Mutational analysis of a minibinder against a PEGA domain-containing protein

The target is a PEGA domain-containing protein from Myxococcia.

Target sequence: MRILIQTGGPFRAPATRGTTRWWVIALASLWVANSASAQTSQIRCSVTENGSPASGTFVVEQNGREVAAGSCSGTHSVPAGKYQVTVRVDGVLDNPAKTQRIEVPAGKTVPVTVDFKTGVLEVRIESQEQRGTAIVTVNQLGKRIGTLVSGVGTHLSAGRYEVVVRLGGKERRYSVDLKPGQRRLVRAEL

Starting binder sequence: MSYDEELRRAIAENARQMPQYRARLRRSGGKNPRLVKIFRAYRRQYLEFARAYARRNGLSLELFL

All structures and outcomes described here are computed, and none has been confirmed by experiment.

The first candidate carries Gln45Glu, in the binder's second helix, where the glutamine hydrogen-bonds to the backbone of target Leu148 and rests against Val149. Predicted binding deteriorates after this mutation. Glu45 still meets Val149, but the hydrogen bond disappears, plausibly because a carboxylate cannot donate one as an amide can. The starting design remains the current lead.

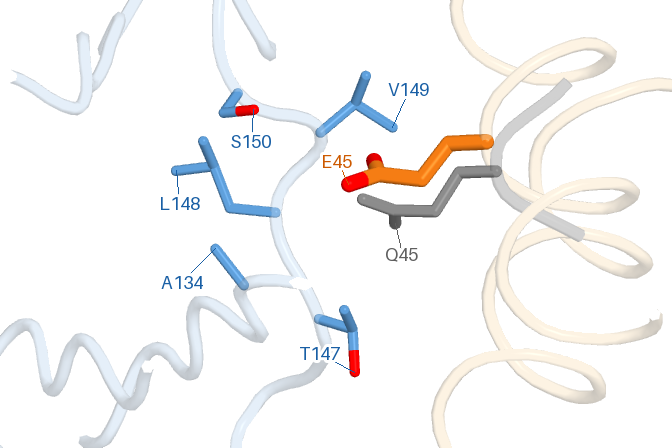
Gln45Glu near target Leu148 and Val149, with the old side chain in gray, the new one in orange and target residues in blue. In every panel, a dashed line is a polar contact in that particular model; a bond that most other predictions lack is treated as absent in the text.

Glu13Ser + Gln17Asp alters the first helix. Glu13 forms a salt bridge with target Arg144, lies against Gly146 and hydrogen-bonds to the backbone and side chain of Thr147, while Gln17 contacts target Leu93. Relative to the current lead, this candidate is predicted to bind far worse. The binder repositions and Asp17 takes up a salt bridge with Arg144, which Ser13 only grazes. Serine is probably too short to sustain the glutamate's network, although either mutation could contribute.

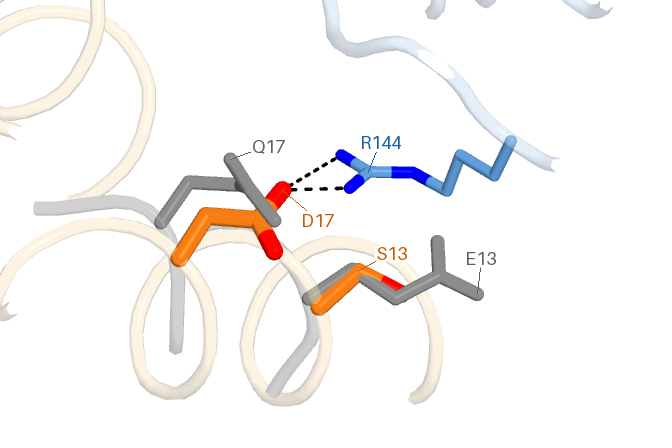
Glu13Ser + Gln17Asp beside target Arg144, with the old binder overlaid on the new pose.

In Gln20Arg + Glu48Leu, the outgoing glutamine hydrogen-bonds to the backbone of target Gly91, and the glutamate leans on target Thr133. Modelled engagement of the target wanes. In an altered pose, Arg20 merely brushes target Asn95 and Leu48 meets target Gly132. Binder Glu13 also loses its backbone hydrogen bond to Thr147, but the cost cannot be assigned to one mutation.

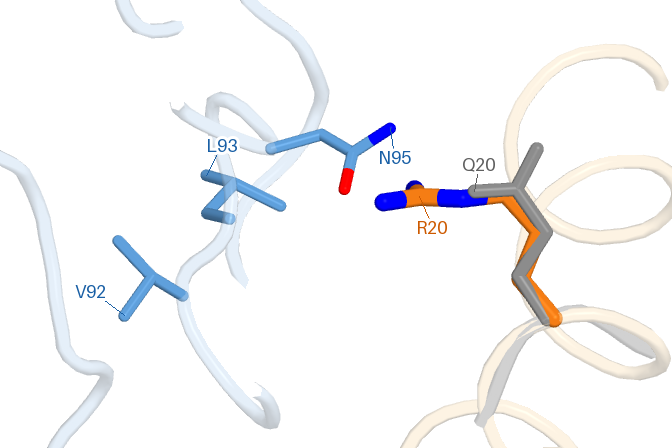
Gln20Arg near target Val92, Leu93 and Asn95, with the old binder overlaid on the new pose.

Glu6Tyr + Arg27Tyr replaces two charged residues of the first helix. Glu6 pairs with target Arg144 and Arg166, while Arg27 touches target Ser55, bonds to the Gly56 backbone and pairs with Asp90. With both tyrosines introduced, predicted affinity falls sharply. The binder moves, Tyr6 settles among target Ile135, Arg166, Leu167 and Gly168 with a hydrogen bond to the Thr133 backbone, and Tyr27 meets target Thr57. These gains apparently fail to repay the lost salt bridges and the separation of binder Tyr3 from Ile135.

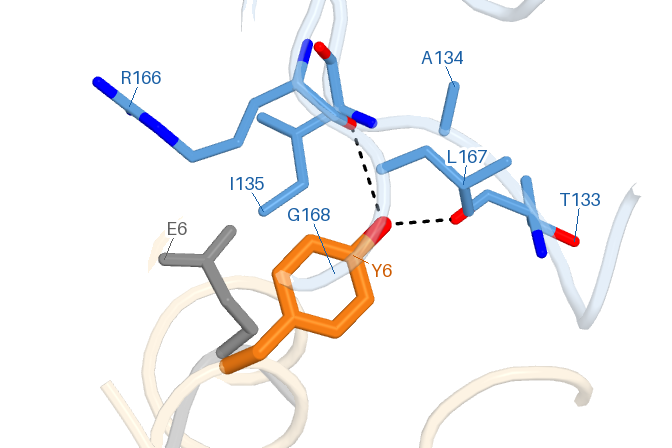
Glu6Tyr among target Thr133, Ile135 and Arg166 to Gly168, with the old binder overlaid on the new pose.

Gln20Leu changes only the glutamine that bonds to the backbone of target Gly91. Computed binding deteriorates. Leu20 finds no lasting partner, and binder Tyr21 and Arg24 lose hydrogen bonds to target His155 and Asp90, respectively. In this pose, the glutamine seems to support a polar network that leucine cannot join.

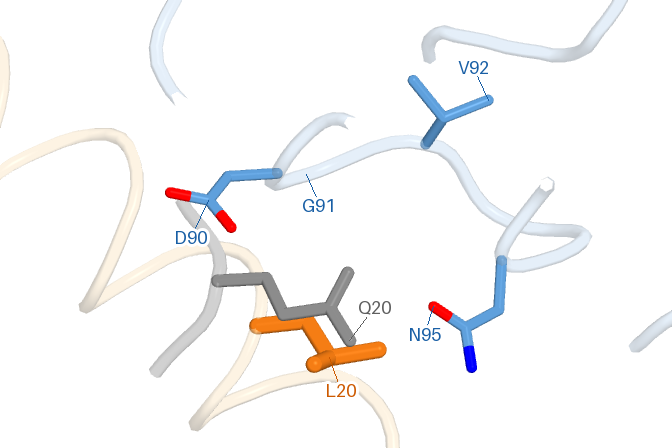
Gln20Leu near target Asp90, Gly91, Val92 and Asn95.

Arg16Lys + Phe49Ala combines a position lacking stable target contact with a second-helix ring that sits against target Thr133 and Ile135. The candidate is expected to bind much worse than the current lead. Lys16 also stays clear of the target, and Ala49 scarcely reaches Thr133. Lost hydrophobic coverage of Ile135 is the likelier cause, though it is not tested separately.

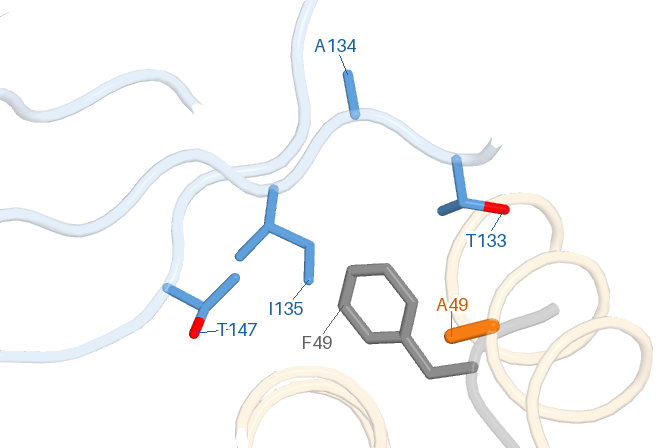
Phe49Ala near target Thr133, Ala134, Ile135 and Thr147.

Arg24Glu + Ala41Met involves both helices. Arg24 pairs with target Glu49, bonds to the backbones of Asp90 and Gly91 and touches His155, while Ala41 contacts target Val152. Predicted engagement persists essentially unchanged. The binder resettles with Glu24 near the like charge of Asp90, while Met41 covers target Val149 as well as Val152, and binder Tyr3 gains target Arg166, Leu167 and Gly168. Added packing may offset the electrostatic penalty, and the starting design stays the current lead.

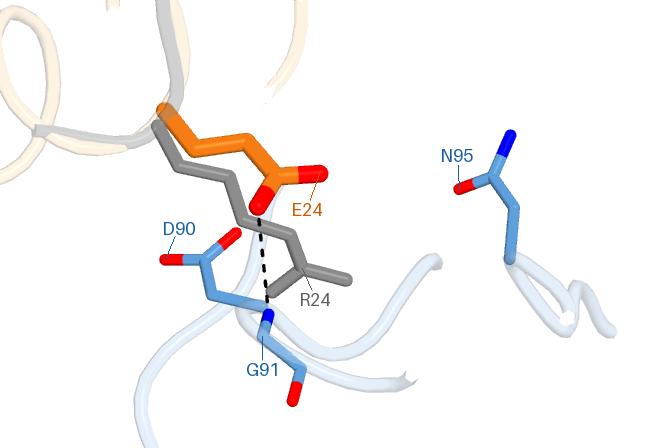
Arg24Glu near target Asp90, Gly91 and Asn95, with the old binder overlaid on the new pose.

Glu6Ser + Ala10Tyr replaces the partner of target Arg144 and Arg166 along with the small residue facing target Thr147. With this pair introduced, modelled affinity drops steeply. Ser6 has no persistent contact, and Tyr10 only skims target Ile135 from a displaced pose. Both the missing charge and the bulk of the ring could be responsible.

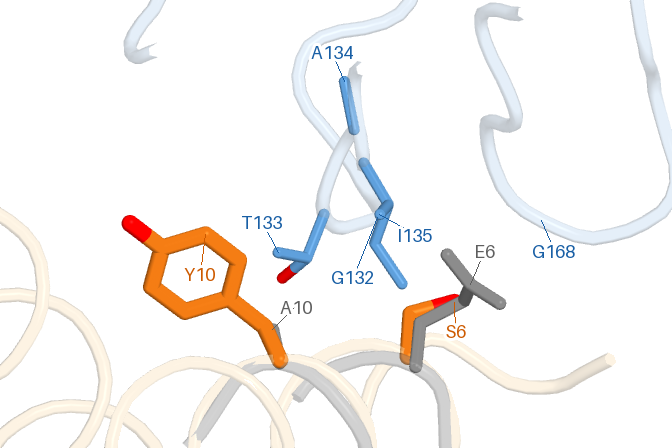
Glu6Ser + Ala10Tyr near target Gly132 to Ile135 and Gly168, with the old binder overlaid on the new pose.

Glu6Leu + Ala23Ile changes the same salt-bridging glutamate and an alanine at the margin of target Ser55 and Asp90. Predicted binding deteriorates greatly. The binder shifts, Leu6 lies against Arg166 without complementing its charge, and Ile23 has no stable partner. Three different Glu6 replacements thus accompany large losses, suggesting a need for the acid, although each comes with a second mutation.

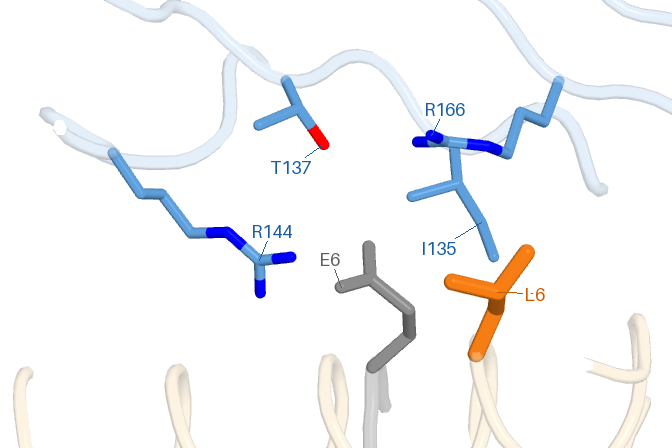
Glu6Leu near target Ile135, Thr137, Arg144 and Arg166.

Gln20Arg + Arg27Gln exchanges the residue bonded to target Gly91 and the one contacting target Ser55, Gly56 and Asp90. Relative to the current lead, it is predicted to bind better. Arg20 only brushes target Asn95, and Gln27 lightly touches target Thr57, Gly70 and Ser71, so their own contacts explain little. The gain may come from a rearranged pose in which binder Tyr3 reaches target Arg166, Leu167 and Gly168. Since Arg20 also occurs in a losing pair, its merit alone is unknown. Both mutations are carried forward in the new lead.

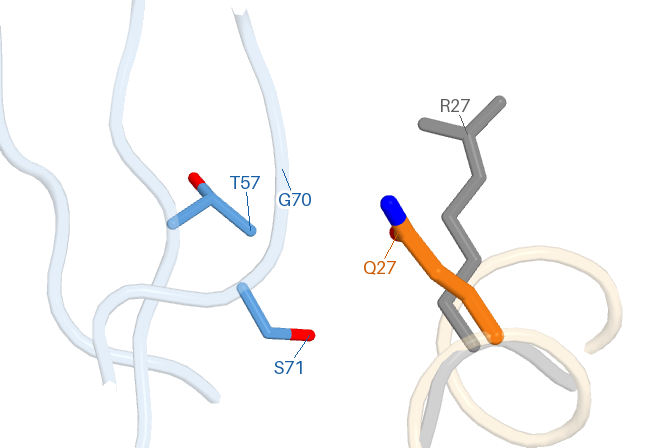
Arg27Gln near target Thr57, Gly70 and Ser71, with the old binder overlaid on the new pose.

Asn14Phe replaces a first-helix residue that just reaches target Thr147. Computed engagement of the target intensifies. Phe14 lies across Thr147 and Val149, while binder Glu13 regains close contact with target Gly146 and Thr147, and binder Ala41 with target Val152. The ring probably covers nonpolar surface that asparagine leaves open, outweighing the loss of the salt bridge from binder Glu6 to target Arg144. This candidate becomes the current lead.

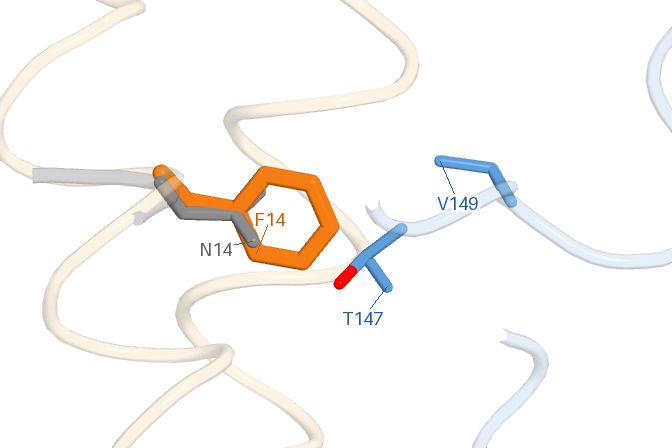
Asn14Phe beside target Thr147 and Val149.

Ala10Gly + Arg16Glu changes an alanine now in slight contact with target Arg144 and Thr147, and an arginine with no stable partner. With these mutations, predicted affinity falls a long way. Gly10 grazes target Ile135, Glu16 remains unengaged, and binder Tyr3 loses its hold on target Thr133, Ile135 and Arg166. Glycine may loosen the helix that positions Tyr3, though the charge reversal could also matter.

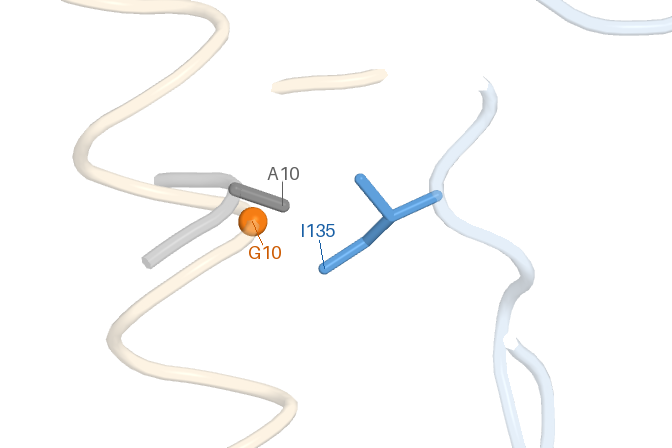
Ala10Gly near target Ile135, with the old binder overlaid on the new pose.

Gln27Glu places a charge where the glutamine skims target Thr57, Gly70 and Ser71. Modelled binding remains comparable. Glu27 keeps only a faint contact with Ser71, consistent with a peripheral position that accepts amide or acid. The current lead retains Gln27.

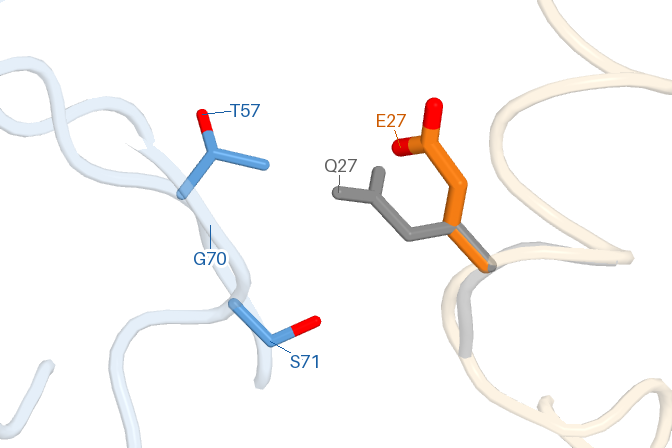
Gln27Glu near target Thr57, Gly70 and Ser71.

Leu35Val shortens a second-helix side chain that rests against target Asp90. The candidate is expected to bind far worse than the current lead. Val35 still meets Asp90, and the distant binder Tyr3 loses target Arg166, so local contacts do not explain the size of the effect. Valine's branching near the backbone may suit the helix poorly.

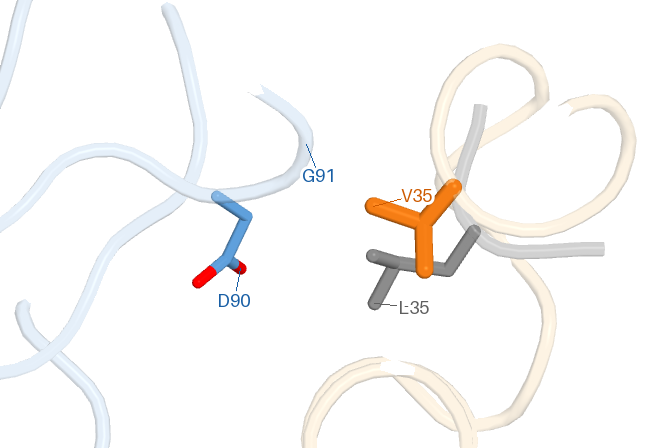
Leu35Val beside target Asp90 and Gly91.

Glu13Asp + Leu35Val shortens both the residue engaging target Arg144, Gly146 and Thr147 and the leucine at target Asp90. Predicted engagement wanes, though less severely than with Leu35Val alone. Asp13 preserves the salt bridge and hydrogen bonds, but the binder shifts, Val35 leaves the target and binder Tyr3 parts from target Arg166, Leu167 and Gly168. Aspartate may soften the valine's cost, but it is not tested by itself.

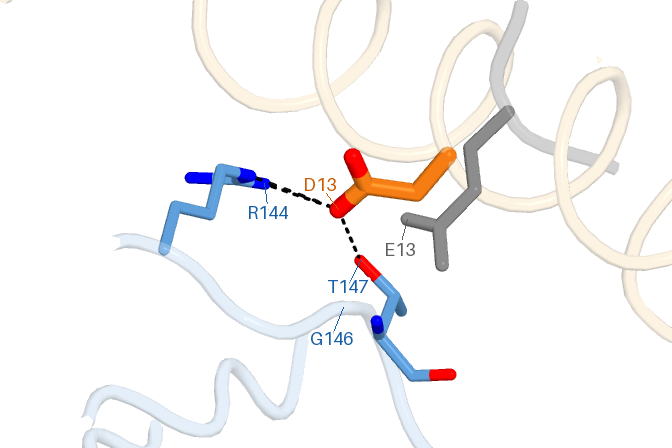
Glu13Asp beside target Arg144, Gly146 and Thr147.

The best design overall is therefore Asn14Phe + Gln20Arg + Arg27Gln, which has a confidently modelled interface and is predicted to bind far better than the starting design.

Final binder sequence: MSYDEELRRAIAEFARQMPRYRARLRQSGGKNPRLVKIFRAYRRQYLEFARAYARRNGLSLELFL

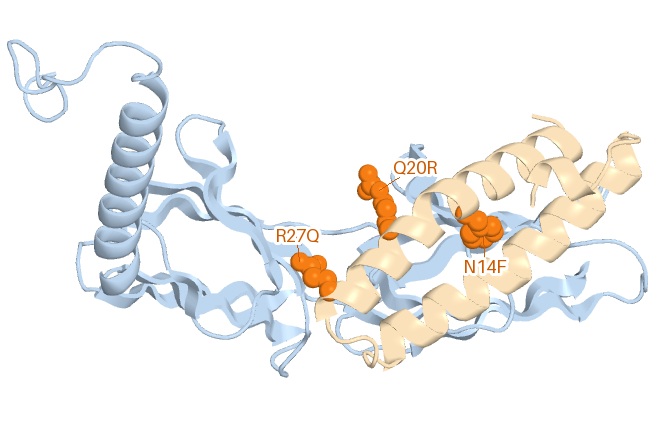
The final complex, with the target in pale blue, the binder in pale orange and side chains that differ from the start as orange spheres.

The predictions favor a binder that covers two nonpolar patches on this target. Binder Tyr3, Leu7 and Phe49 gather around target Ile135, with Tyr3 extending to Arg166, Leu167 and Gly168. Binder Phe14, Ala41, Tyr42 and Gln45 surround target Val149, where the aromatic ring at position 14 is the only gain traced to a single mutation.

They also favor complementary charges. Acids at binder positions 6 and 13 face target Arg166 and Arg144, with position 13 also hydrogen-bonding to Thr147. In the final pose, binder Arg24 and Arg34 pair with target Asp90 and Glu49, respectively, although Arg24 proves replaceable in the starting design when Met41 accompanies the change. Position 27 accepts glutamine or glutamate.

The mutations predicted to be unfavorable on their own are valine at binder position 35 and, in the starting pose, glutamate at 45 and leucine at 20. On the weaker evidence of paired mutations, the predictions also argue against removing the acids at 6 and 13, truncating Phe49, or replacing Ala10 with glycine or a bulky ring.